Nanobody variants against a DUF2218 domain-containing protein

The target is a DUF2218 domain-containing protein from Frigoribacterium: MIAMSALVRPTAGIRPVRQLEQSLRRDYESVPVTPHRFLVRFADGPVLITDELGSLRVDVVVSDERAARHFEDSFRTEIAVRLEEGSLDVSWSRPATVPQPLR

The starting nanobody, numbered sequentially along its chain: EVQLVESGGGVVQPGGSLRLSCAASGFTFSYRAMHWVRQAPGKGPEWVSSIDAFGGSTLYADSVKGRFTISRDNSKNTLYLQMNSLRPEDTALYYCARTLSAFISADPKTIRFDYSSQGTLVTVSS

Every structure and every change in binding described here comes from prediction, not measurement.

1. The first substitution in the binder is A to W at position 106, and the modelled interaction gets weaker. A106 pairs its backbone with that of target R41, a strand residue, and rests against it. The tryptophan variant cannot be placed reliably, so it is only an inference that the large ring disturbs this close approach. The starting design remains the incumbent.

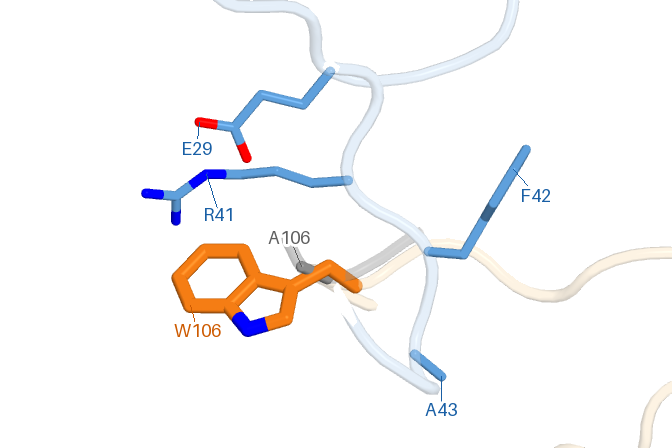
A to W at binder position 106, with the old side chain gray, the new one orange, and target E29, R41, F42 and A43 blue. Only one of the repeated predictions is pictured each time, with dashes for its possible hydrogen bonds; the text goes by what most predictions agree on, which may be fewer bonds.

2. With S to D at position 101, the modelled interaction becomes much weaker. The binder's serine lies against target Y28 and hydrogen bonds to both Y28 and R82. No dependable pose emerges for the aspartate, but its charge would plausibly be unwelcome near the target's acidic D27 and E78. Serine stays.

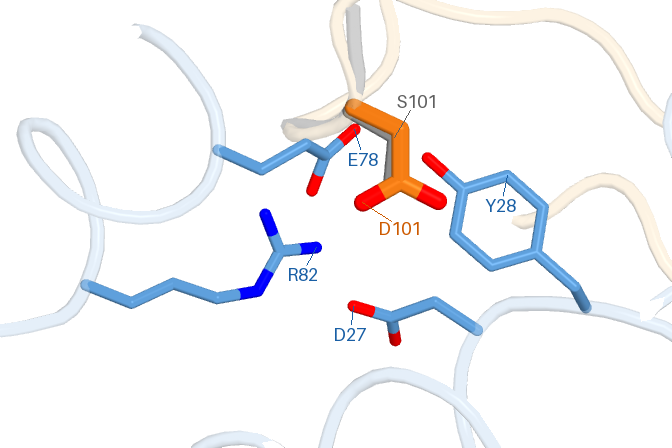
S to D at position 101, overlaid on the earlier pose, with target D27, Y28, E78 and R82.

3. Changing Y to L at position 31 weakens the modelled interaction. The tyrosine covers T77 and V81 on a target helix. Leucine would seem a reasonable partner for that surface, but the variant's pose is uncertain and the contacts do not explain the loss. Tyrosine is retained.

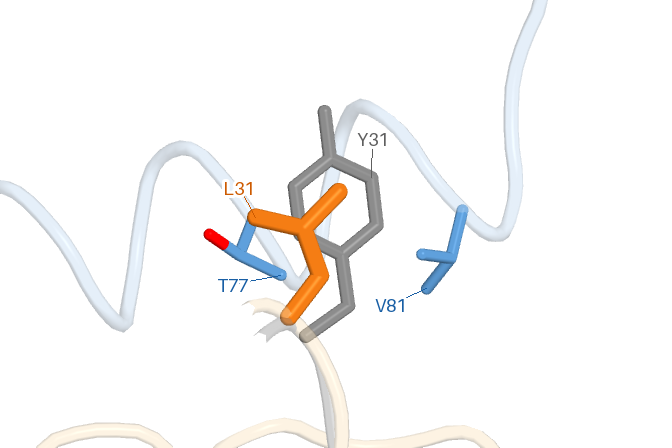
Y to L at position 31, beside target T77 and V81.

4. Next comes F to W at position 103, which gives a weaker modelled interaction. F103 nestles among target Y28, F42, F71, S74, F75 and E78, with a backbone hydrogen bond to E78. This largely aromatic pocket may fit a phenyl ring better than the larger indole, though there is no trustworthy pose to check that against. The incumbent stands.

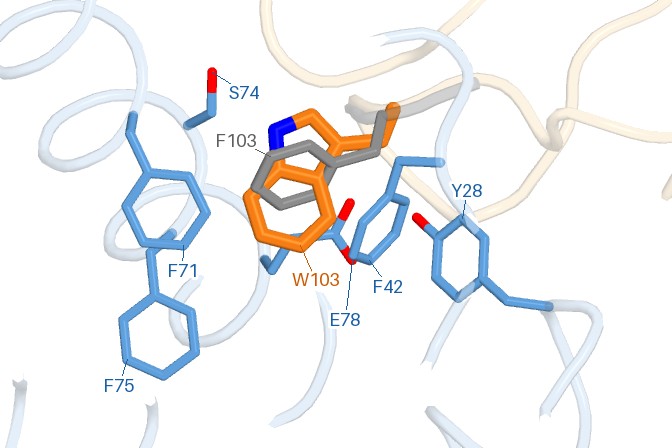
F to W at position 103, among target Y28, F42, F71, S74, F75 and E78.

5. Substituting T to F at position 110 makes the modelled interaction much stronger. The threonine only grazes target D27 and E29, whereas phenylalanine lies against Y28 and E29 in a target loop. The ring probably buries surface that the short side chain cannot reach. This variant becomes the incumbent.

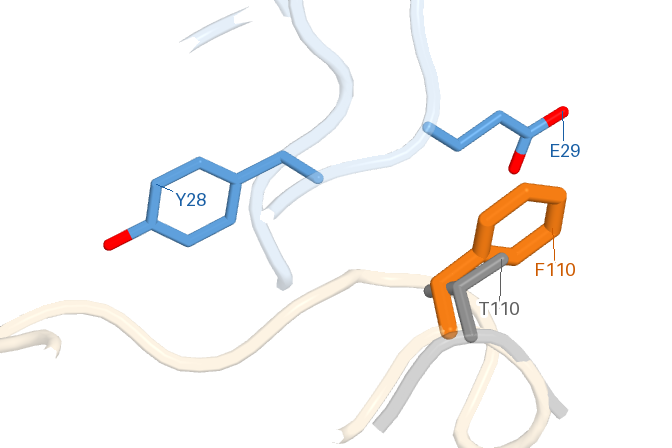
T to F at position 110, with target Y28 and E29.

6. On that background, S to P at position 105 strengthens the modelled interaction. Serine makes only glancing contact with target Y28, E29, R41, F42 and A43. Proline settles against Y28, although binder F110 gives up its own contact with that residue. Proline also restricts the backbone, which may help hold the loop in its bound shape. The substitution is carried forward.

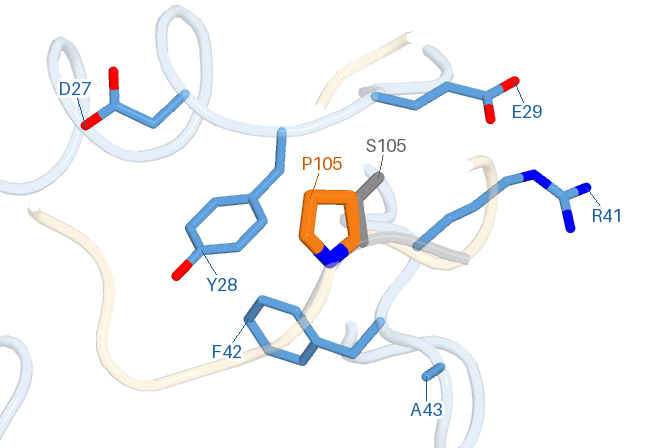
S to P at position 105, with target D27, Y28, E29, R41, F42 and A43.

7. The variant with S to E at position 101 has a much weaker modelled interaction and is set aside. Glutamate still touches target Y28, but it loses the serine's hydrogen bonds to Y28 and R82 and brings a negative charge close to target D27. Both acids fare badly here, which suggests that this spot favors a small neutral hydroxyl over a carboxylate.

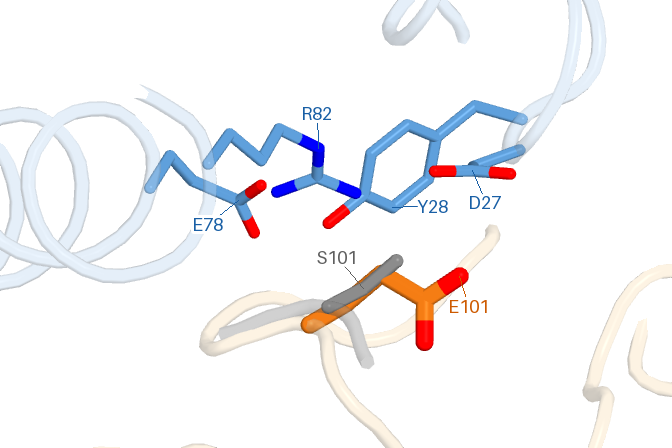
S to E at position 101, near target D27, Y28, E78 and R82.

8. After L to D at position 100, the modelled interaction is about the same. The leucine's packing against target V81 and R82 gives way to a backbone hydrogen bond with R82, and binder F54 picks up contact with target T77. These gains may offset the lost hydrophobic contact. The incumbent keeps its leucine.

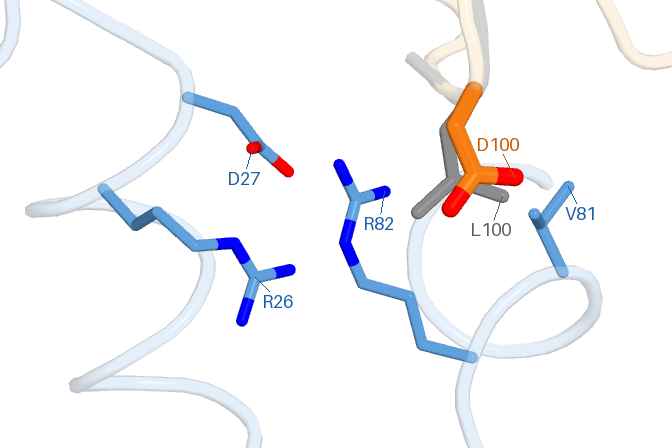
L to D at position 100, with target R26, D27, V81 and R82.

9. The modelled interaction gets weaker with P to T at position 105. Threonine preserves the contact with target Y28 and adds hydrogen bonds to the backbone of E29 and R41, but binder A106 no longer rests on target F42. The new bonds apparently do not repay the loss of that packing and of proline's rigidity, so proline stays.

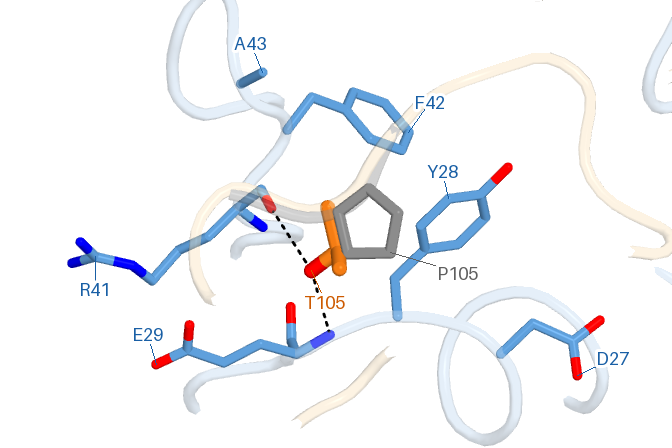
P to T at position 105, with target D27, Y28, E29, R41, F42 and A43.

10. Changing Y to R at position 31 leaves the modelled interaction essentially unchanged. In the incumbent, tyrosine touches target T77, A80 and V81. Arginine keeps T77 and V81, presumably using the aliphatic part of its side chain, so neither the ring nor the A80 contact looks essential. The substitution is not adopted.

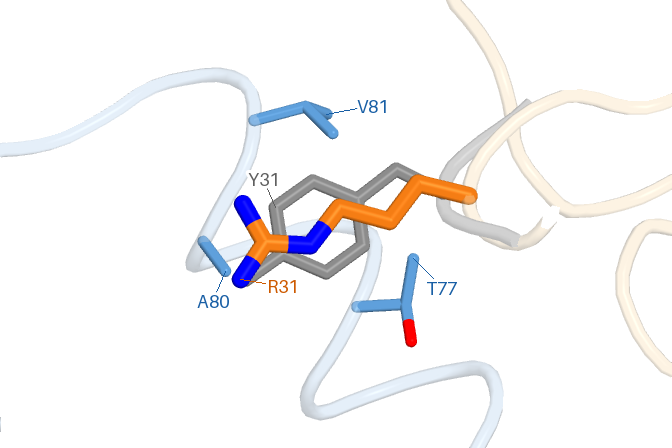
Y to R at position 31, beside target T77, A80 and V81.

11. With R to N at position 112, the modelled interaction holds roughly level. In this incumbent the arginine merely brushes target R26, and asparagine does likewise. There seems to be little contact to lose, and removing a positive charge near R26 brings no evident benefit. The binder keeps R112.

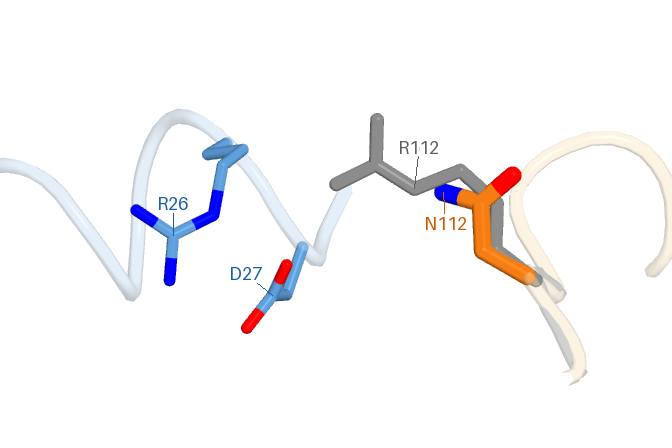
R to N at position 112, near target R26 and D27.

12. Going from A to V at position 102 yields a stronger modelled interaction. Valine keeps the alanine's packing against target T77 and E78 and its backbone hydrogen bond to E78, while reaching S74 and adding a backbone hydrogen bond to Y28. Elsewhere, binder F54 gains contact with target T77, and binder S101 loses its bond to target R82. The added methyl groups probably fill spare room along the helix. This is the new incumbent.

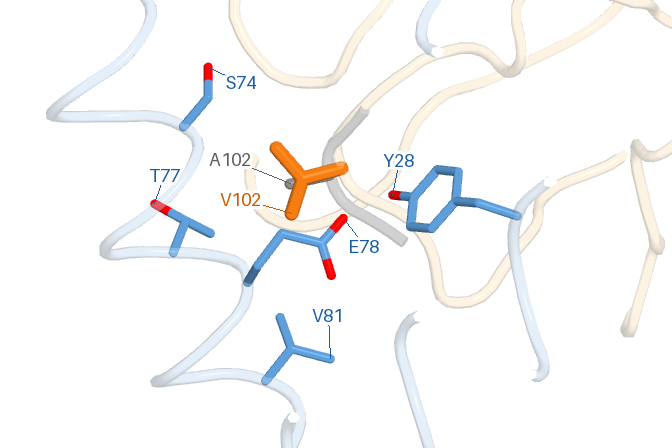
A to V at position 102, with target Y28, S74, T77, E78 and V81.

13. For P to L at position 105, the modelled interaction is far weaker. Leucine still meets target Y28, but binder A106 loses its contact with target F42, as it does with threonine. Hydrophobicity alone is evidently not enough, and proline's compact, constrained ring may be what keeps the neighboring residue seated. The incumbent is unchanged.

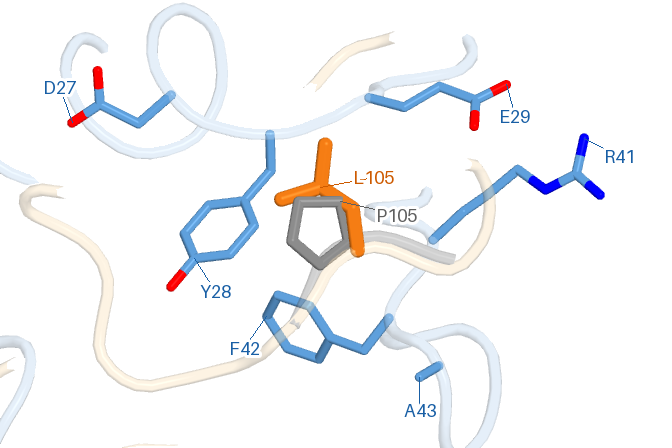
P to L at position 105, with target D27, Y28, E29, R41, F42 and A43.

14. The substitution D to S at position 52 greatly weakens the modelled interaction. Although the aspartate sits near the like charge of target D44, it hydrogen bonds to target H70. Serine finds no lasting partner and the pose shifts, separating binder F54 from target T77 and breaking the bond from binder R112 to the backbone of target R26. D52 may help set the nanobody's orientation, and it is retained.

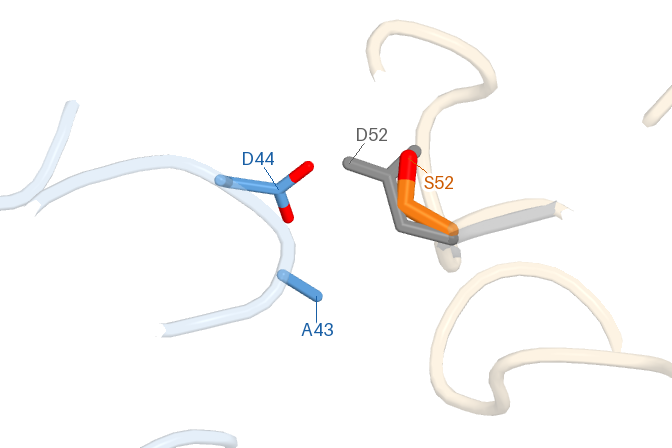
D to S at position 52, with the old binder overlaid on the new pose, beside target A43 and D44.

15. With F to P at position 103, the modelled interaction weakens sharply. Proline keeps the backbone hydrogen bond to target Y28 and still touches F42 and E78, but the packing against Y28, F71, S74 and F75 disappears. Binder F110 regains target Y28, while binder R112 loses its bond to the backbone of target R26. Leaving the aromatic pocket mostly empty is the likely cost, and phenylalanine stays.

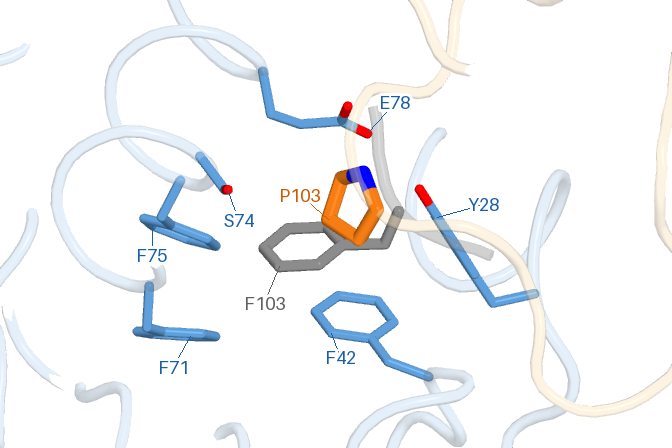
F to P at position 103, among target Y28, F42, F71, S74, F75 and E78.

16. Substituting Y to T at position 31 makes no appreciable difference to the modelled interaction. Both side chains rest on target T77 and V81. Together with the arginine variant, this suggests a fairly tolerant position, although the loss with leucine in the starting background remains unexplained. The incumbent keeps tyrosine.

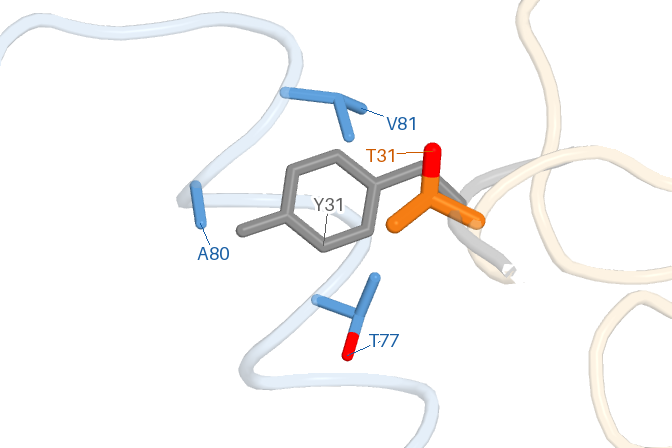
Y to T at position 31, beside target T77, A80 and V81.

The best design overall is variant 12, which combines T to F at position 110, S to P at position 105 and A to V at position 102. Its modelled interaction is much stronger than that of the starting nanobody, and its interface is predicted with confidence.

Its sequence is: EVQLVESGGGVVQPGGSLRLSCAASGFTFSYRAMHWVRQAPGKGPEWVSSIDAFGGSTLYADSVKGRFTISRDNSKNTLYLQMNSLRPEDTALYYCARTLSVFIPADPKFIRFDYSSQGTLVTVSS

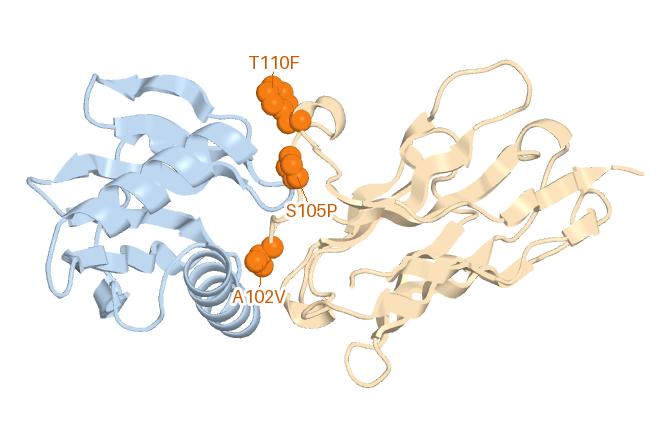
The whole final complex, with the target pale blue, the binder pale orange, and the side chains that differ from the start as orange spheres.

The predictions favor a binder whose long loop fits closely between the target's Y28, the segment from R41 to A43, and the helix carrying S74 and E78. At the center, binder position 103 calls for phenylalanine in the aromatic pocket. Around it, the preferred side chains are valine at 102 against the helix, proline at 105 against target Y28, and phenylalanine at 110 against target E29. Serine at 101 supplies a hydrogen bond to Y28, while binder I104 and a small A106 pair their backbones with target A43 and R41.

Outside that loop, the predictions favor keeping binder D52 bonded to target H70, despite the nearby acid. Binder F54 lies along the helix and S57 bonds to target D44, though neither is varied here. Positions 31, 100 and 112 each accept some change without predicted gain. The substitutions to avoid are acids at 101, tryptophan or proline at 103, threonine or leucine in place of P105, tryptophan at 106, serine at 52 and, at least in the starting background, leucine at 31.